# Side-chain swaps in a minibinder against a Mesorhizobium transglutaminase-like protein

The site on this transglutaminase-like superfamily protein from Mesorhizobium posed a mixed chemical problem. Its helices presented nonpolar side chains interspersed with charged ones, so a binder had to cover greasy surface while leaving the charges with water or a partner. The starting design was a 74-residue minibinder that met the site with two helices.

Target sequence: MLSTPNEIERIARMARAILEPIWCRWHLLDSGTVPPIPSLNTCGRSSLFLERALRDGGIDASVCRGVPQDGLELGFFDGASWRAHSWVEAEGRIIDITADQFGAPPVVIVPHPERRYRGGGRDTAAPEAIARRHRLVDEIWPLWLALASAKGRS

Starting binder: KEARSREEQRAAFNQILDKQLKRFRKRFGSGDDDDDDREAVEAVKELLAELFRRSAEDIDERRRRRRRRRRRDD

Co-folded model of the target and the binder:
């Protein structure tokens, strides 16, 4: 099923609104402090949550990841260097709700391909770290269900 | 110094929750929505508060484990 760009943007903005307090919680758990830009280092978990939110809305979405390695220019280009990064792709668009950690807008929705985004490279995270991303998203999923159910009552 | 940091973390934790709940309410519960939207926002707020409460307990449990390990090493 295809959706309009407005529906993708609505879901992305709602997902980010739910995640903003959650980012603070994750940072308190991980380091005990919340950085000035709370999206910092949350792109993997956030992209997984957004992927699920888009799929819940009937939009076929996939998490993409780029990791610079061995001189390859992969991930997200922040204007100076390539940064390891995760985002979501759906319906020919790149959808990124954590690029503000790199100075971009809080929600980026642009047609694919986009010069600042290059997928590829090995995800070097351990299998248990990957499984933890899924558990953390599972834990917060009721927040999405509570809010999305009210907005889409049918 | 380190003990102060832990108590400061709990206080900051609660302060951050309060700020985030206020921001969330303003964004989704500005008063121009019907009662169902307001109920959903309150449900989300309750879930957020529970998640933050569990995080504080997790931090306290980590501190207790570290203290038990030190005593055994003595």
């Amino acid at each position: 099923m295809l959706s309009t760009p407005n529906e993708i943007e609505r879901i992305a903005r709602m997902a980010r609104a739910i995640l903003e307090p959650i980012w603070c919680r994750w940072h308190l758990l991980d380091s005990g402090t919340v950085p000035p830009i709370p999206s910092l280092n949350t792109c993997g978990r956030s992209s997984l949550f957004l992927e699920r939110a888009l799929r819940d809305g009937g939009i076929d979405a996939s998490v993409c990841r780029g990791v610079p390695q061995d001189g390859l220019e992969l991930g997200f280009f922040d204007g100076a260097s390539w940064r390891a990064h995760s985002w979501v792709e759906a319906e020919g668009r790149i959808i990124d709700i954590t690029a503000d950690q790199f100075g971009a807008p809080p929600v980026v929705i642009v047609p694919h391909p986009e010069r600042r985004y290059r997928g590829g490279g090995r995800d070097t995270a351990a299998p248990e770290a990957i499984a933890r991303r899924h558990r953390l998203v599972d834990e917060i999923w009721p927040l999405w269900l509570a809010l999305a159910s009210a907005k889409g009552r049918s | 110094k380190e003990a102060r940091s832990r108590e400061e973390q709990r206080a900051a934790f609660n302060q951050i929750l309060d700020k985030q709940l206020k921001r969330f309410r303003k964004r989704f519960g500005s008063g121009d929505d019907d009662d169902d939207d307001r109920e959903a926002v309150e449900a989300v707020k309750e879930l957020l508060a529970e998640l933050f409460r569990r995080s504080a307990e997790d931090i306290d449990e980590r501190r207790r484990r570290r203290r038990r390990r030190r005593r055994r090493d003595d």

All structures and outcomes here were computed from models of the interface, and none was measured. Each mutant was made from, and compared with, the best design up to that point, called the parent. Swaps always refer to binder residues.

## Asp36Arg and Ser55Val

Both positions lay on the binder's second helix. Asp36 formed a salt bridge with target Arg153, while Ser55 hydrogen-bonded to target Arg25 and touched Leu29. The predicted result for binding was a gain, and this mutant became the parent.

Arg36 rested against target Ala150, and Val55 against Arg25 and Leu29. Nonpolar contact may have repaid the lost polar bonds, but neither swap was tested alone.

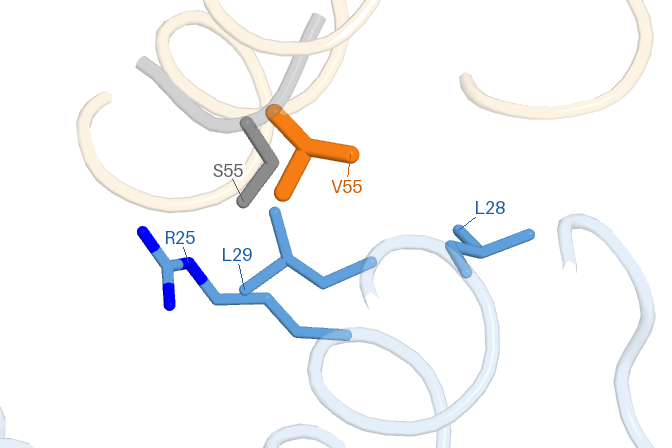
Ser55Val beside target Arg25, Leu28 and Leu29, with the old side chain gray, the new one orange and target residues blue, as in all the close-ups. The close-ups each come from a single predicted structure, whose polar contacts are dashed; some don't hold up in repeat predictions, and the text doesn't count them.

## Leu48Ala

Leu48, midway along the second helix, sat against target Pro21, Ile22 and Leu143. With alanine there, predicted binding weakened sharply.

The mutant could not be placed reliably on the target. A methyl group probably left too much of this hydrophobic patch unfilled.

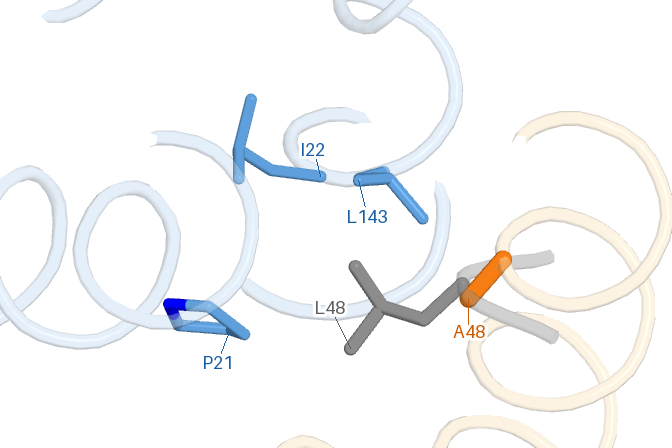
Leu48Ala with target Pro21, Ile22 and Leu143.

## Leu47Phe

The neighboring Leu47 lay against target Pro142 and Leu143. Modelled binding was diminished by phenylalanine.

The ring touched the same residues, so the contacts alone did not explain the loss. A rigid, bulky group may have suited this surface less well.

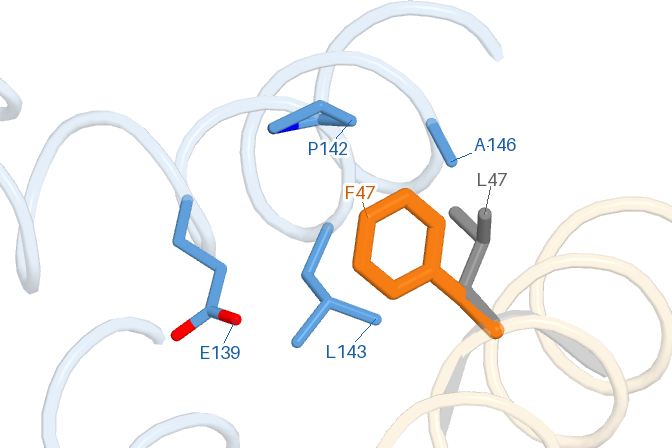
Leu47Phe with target Glu139, Pro142, Leu143 and Ala146.

## Arg27Ala, Asp32Gly and Glu50Ala

Arg27, on the first helix, touched target Ala17 and paired with Glu20. The binder's loop residue Asp32 grazed target Lys151, and Glu50 on the second helix had no lasting partner. Together the swaps gave a predicted loss relative to the parent.

None of the new residues held a contact, and binder Asp37 stopped lying against target Lys151. Removing the Arg27 salt bridge was a plausible cause, though it was not isolated.

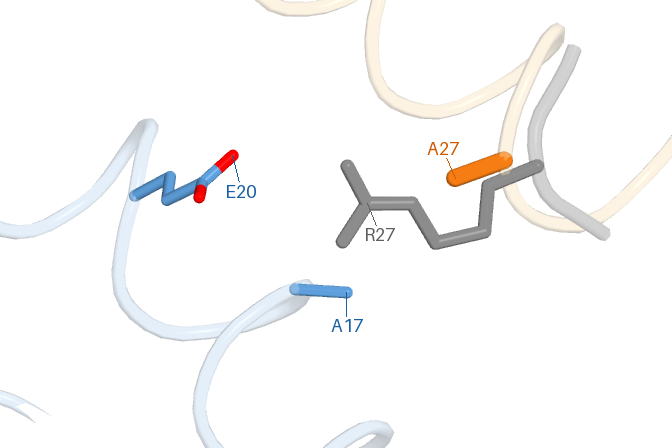
Arg27Ala with target Ala17 and Glu20.

## Phe28Asp

Phe28, on the first helix, covered target Met14, Ala17 and Leu147. When aspartate was introduced, computed binding fell steeply.

No dependable bound arrangement emerged. The swap removed a large nonpolar surface and offered those residues a carboxylate, which is costly to strip of water.

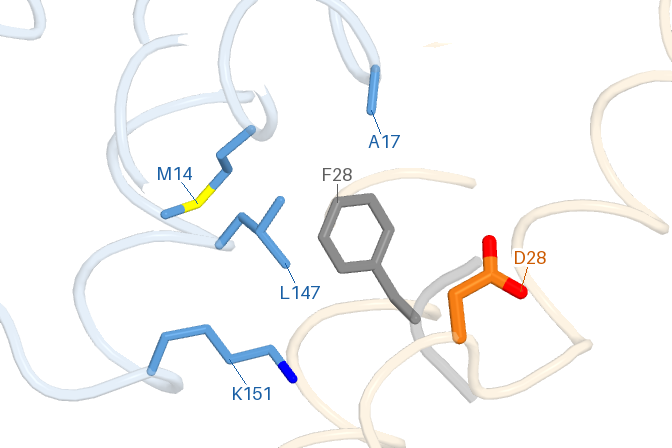
Phe28Asp, with the mutant laid onto the earlier design's pose, near target Met14, Ala17, Leu147 and Lys151.

## Leu48Phe

Here the leucine contacting target Pro21, Ile22 and Leu143 was enlarged. Predicted binding was greatly diminished.

Phe48 kept those partners and also reached target Ile18. Binder Leu51 picked up target Leu143, while Arg36 lost Ala150. Since alanine had also fared badly, the patch seemed to need leucine's size and shape, and extra contacts did not mean a better fit.

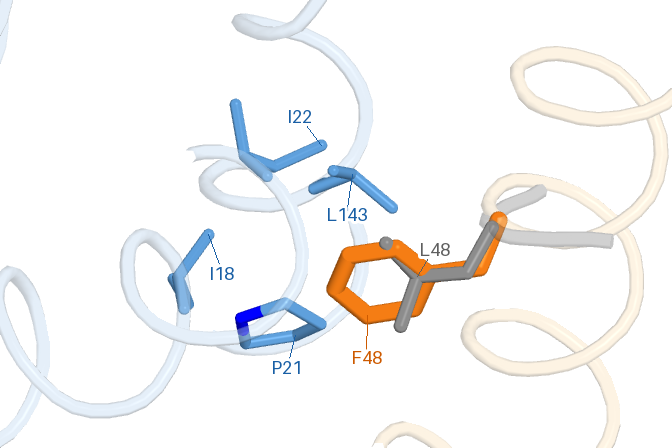
Leu48Phe with target Ile18, Pro21, Ile22 and Leu143.

## Leu47Lys

This swap put a charged residue where leucine met target Pro142 and Leu143. The predicted result was parity with the parent, which was retained.

Lys47 kept both contacts. Its methylene chain could presumably stand in for leucine while the amine reached water, suggesting a partly exposed position more tolerant of flexibility than of a ring.

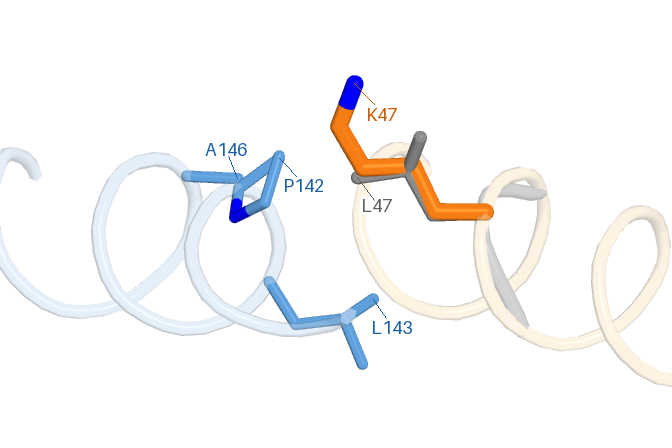
Leu47Lys with target Pro142, Leu143 and Ala146.

## Asp32Gln and Arg62Phe

Asp32 in the loop brushed target Lys151, and Arg62, far along the second helix, brushed target Leu29. With both swaps, modelled binding stayed about the same, and the parent stood.

Neither new residue engaged the target consistently, and binder Arg36 lost touch with Ala150. These peripheral contacts apparently contributed little.

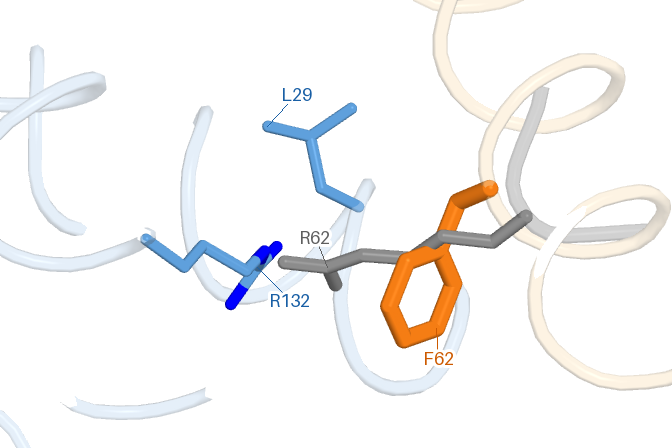
Arg62Phe, with the old binder laid onto the new pose, near target Leu29 and Arg132.

## Phe24Met

Phe24, on the first helix, contacted target Ala17, Ile18 and Leu147. Predicted binding was severely diminished by methionine.

Met24 retained Ala17 and Ile18 but missed Leu147. Elsewhere, binder Gln20 left target Cys24, Arg27 lost its salt bridge to target Glu20, and Asp37 no longer lay against target Lys151. The ring may have braced the binder across the target's helices in a way a slimmer chain could not.

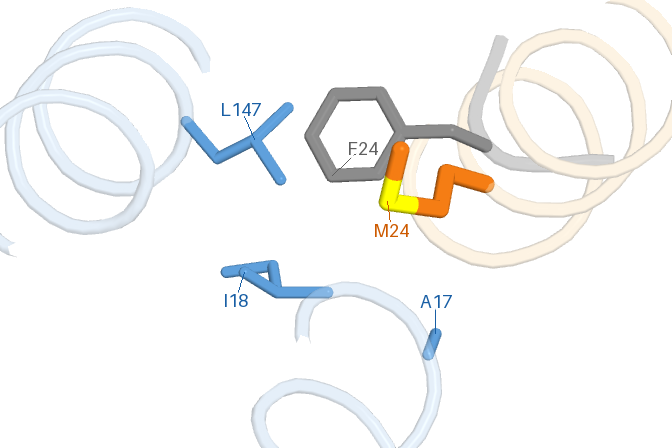
Phe24Met, with the old binder laid onto the new pose, near target Ala17, Ile18 and Leu147.

## Gln20Glu

Gln20, on the first helix, rested on target Pro21 and Cys24. For the glutamate mutant, the computed result was a large loss of binding.

Its position on the target was uncertain. The two side chains have nearly the same shape, so charge was the likely problem: the carboxylate would lie against uncharged residues and near the target's own Glu20.

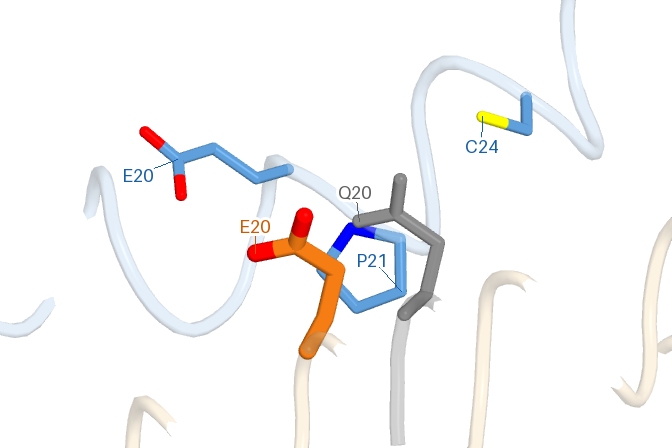
Binder swap Gln20Glu with target Glu20, Pro21 and Cys24.

## Phe52Gly

Phe52, on the second helix, lay against target Pro21, Arg25 and Leu28. With glycine in its place, predicted binding weakened drastically.

The model settled on no trustworthy complex. Glycine removed the whole side chain and also favors helices poorly, and either effect could have contributed.

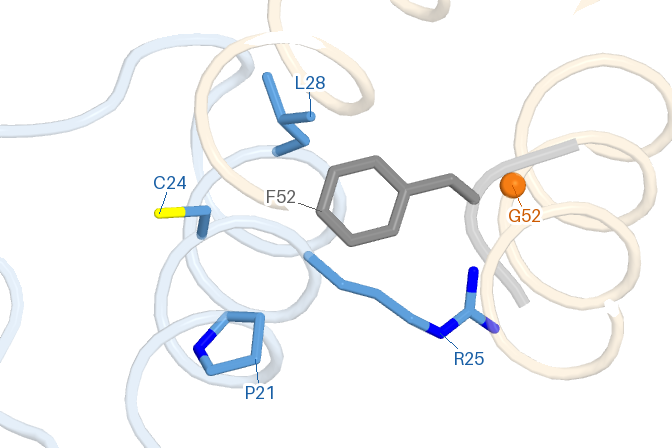
Phe52Gly with target Pro21, Cys24, Arg25 and Leu28.

## Asp37Glu

Asp37, early in the second helix, lay against target Lys151 and formed a salt bridge with it. Modelled binding was enhanced by glutamate, and the swap was carried forward.

Glu37 made the same contacts, while binder Phe28 lost target Met14, so the gain had no obvious source. The extra methylene may have eased the salt bridge's geometry, and glutamate also suits helices better than aspartate.

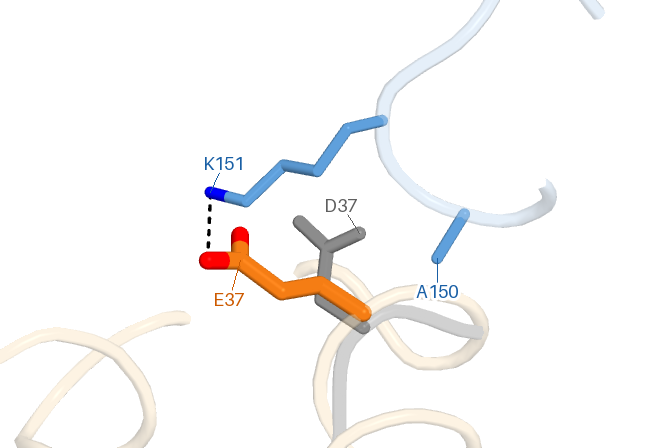
Asp37Glu with target Ala150 and Lys151.

## Phe24Leu, Phe28Tyr and Leu51Tyr

Both first-helix phenylalanines touched target Ala17 and Leu147, with Phe28 also reaching Lys151. Leu51, on the second helix, lay against target Arg25 and Glu139 and made a backbone hydrogen bond to Arg25. The predicted result was a heavy loss relative to the parent.

No convincing docking was found, and the blame could not be divided. Losing the ring at position 24 was at least consistent with the Phe24Met result.

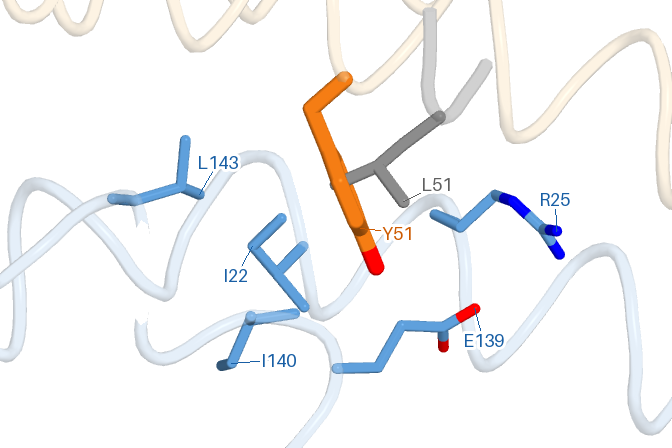
Leu51Tyr with target Ile22, Arg25, Glu139, Ile140 and Leu143.

## Ser30Ala

Ser30, in the loop between the binder's helices, had no persistent contact with the target. With alanine introduced, predicted binding barely changed, and the swap was not kept.

Ala30 was equally detached, which probably explained the indifference.

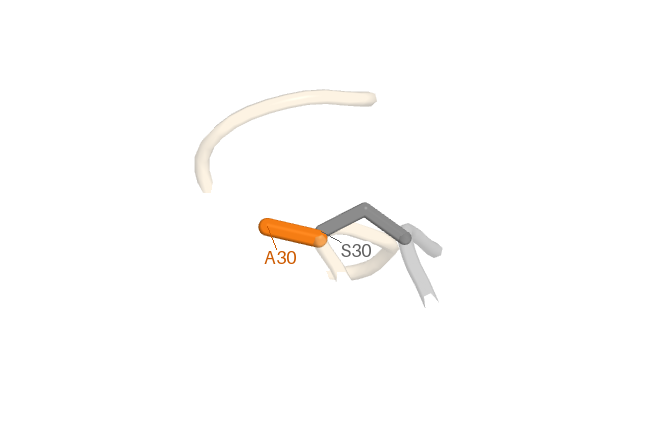
Ser30Ala, with no target residue close enough to be drawn.

## Phe52Leu and Asp58Ala

On the second helix, Phe52 contacted target Pro21 and Arg25, while Asp58 paired with Arg25 and sat near the like-charged target Glu139. Computed binding was strongly diminished by the two swaps.

The mutant had no well-defined placement. Both swaps took something from Arg25, an aromatic neighbor and a counter-charge. The glycine result made the lost ring a suspect, without singling it out.

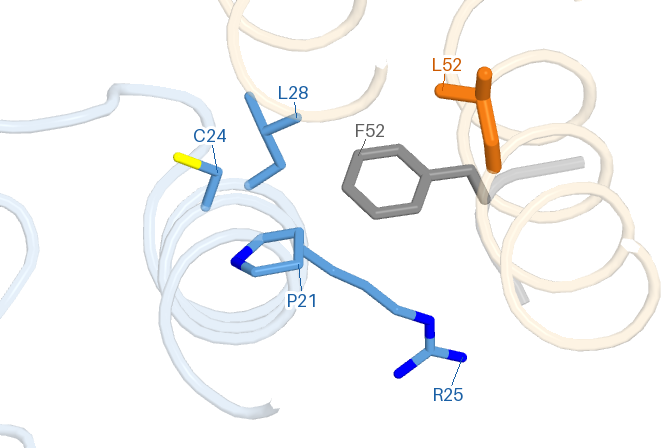
Phe52Leu with target Pro21, Cys24, Arg25 and Leu28.

## Leu47Met, Phe52Tyr and Val55Ala

Along the second helix, Leu47 touched target Pro142 and Leu143, Phe52 touched Pro21 and Arg25, and Val55 touched Arg25. The predicted result was a gain in binding, and all three swaps passed into the new parent.

Met47 kept leucine's partners. Tyr52 kept phenylalanine's and added a hydrogen bond to the backbone of target Pro21, while Ala55 met Arg25 and Leu29. Binder Val44 gained target Leu143. Binder Asp58 now touched target Leu29, giving up both its salt bridge to Arg25 and its closeness to Glu139, and binder Arg62 no longer sat near target Arg132.

The new hydrogen bond and the relief of like-charge pairs may both have helped, but no single swap could be credited.

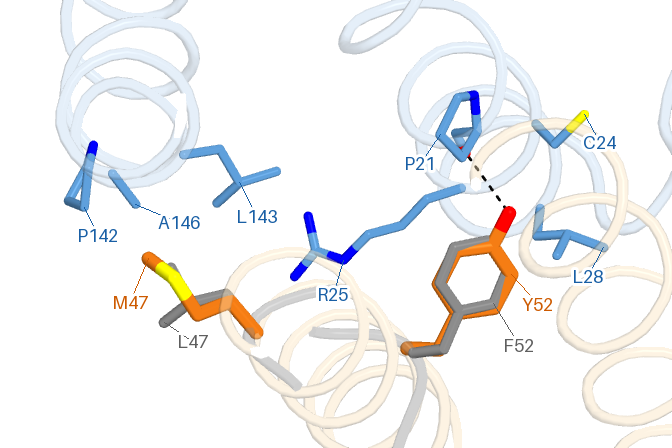
Phe52Tyr and Leu47Met with target Pro21, Cys24, Arg25, Leu28, Pro142, Leu143 and Ala146.

## Lys22Pro

Lys22 sat in the first helix with no regular target partner. When proline was introduced, modelled binding weakened.

Pro22 made no contact either, although binder Val44 gained target Leu147. Proline lacks the amide hydrogen needed within a helix, so it probably disturbed the segment carrying Gln20 and Phe24.

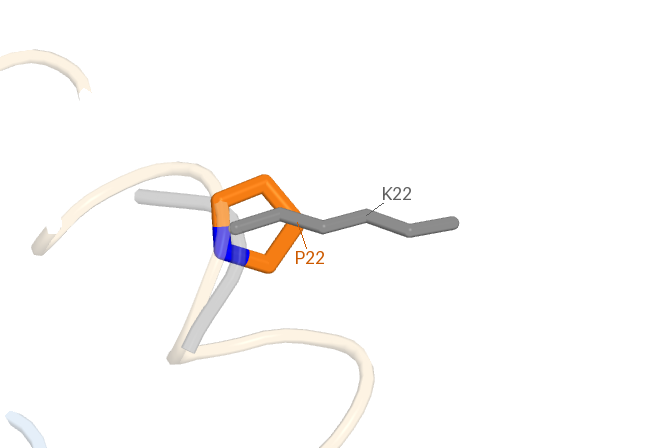
Lys22Pro, with no target residue near enough to be drawn.

## Glu2Arg and Asp58Lys

Glu2, at the binder's N-terminus, held no target contact, and Asp58 rested on target Leu29. Predicted binding was essentially unaffected by these charge reversals, which were not kept.

Arg2 stayed clear of the target, and Lys58 still touched Leu29. With its salt bridge already absent in the parent, position 58 seemed to depend little on charge.

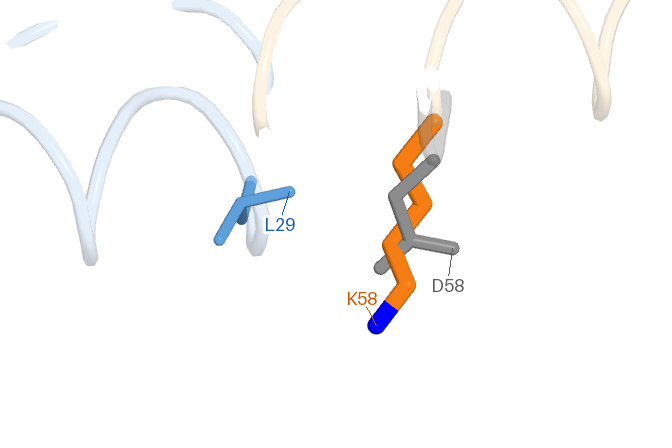
Asp58Lys with target Leu29.

## The final design

The best design overall carried Asp36Arg, Asp37Glu, Leu47Met, Phe52Tyr and Ser55Ala, the last by way of valine. Its predicted binding was far better than the starting design's, and its interface was modelled with confidence.

Final binder: KEARSREEQRAAFNQILDKQLKRFRKRFGSGDDDDREREAVEAVKEMLAELYRRAAEDIDERRRRRRRRRRRDD

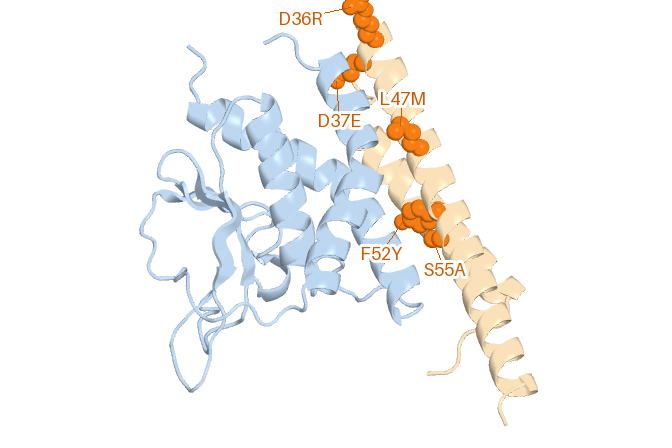
The whole final complex, with the target pale blue, the binder pale orange and side chains that differ from the start as orange spheres.

## What this target wants from a binder

The predictions favored a closely fitted nonpolar core. On the binder's first helix, that meant phenylalanines at 24 and 28 over the target's Met14, Ala17, Ile18 and Leu147, and a neutral Gln20 against Pro21 and Cys24. On the second, it meant leucine at 48 against target Pro21, Ile22 and Leu143, and an aromatic ring at 52 beside Pro21 and Arg25, where tyrosine could add a hydrogen bond. Binder Leu51 also contacted Arg25 but was never changed alone.

Around that core, the models preferred glutamate to aspartate at binder position 37, facing target Lys151, and the best design kept Arg27 opposite target Glu20. Position 47 accepted leucine, lysine or methionine, and valine and alanine at 55 each appeared in an improved mutant. The swaps tried at the binder's N-terminus and loop position 30 mattered little.

The predictions argued against carboxylates at binder positions 20 and 28, shrinking or enlarging Leu48, removing the rings at 24 or 52, phenylalanine at 47, and proline within the first helix.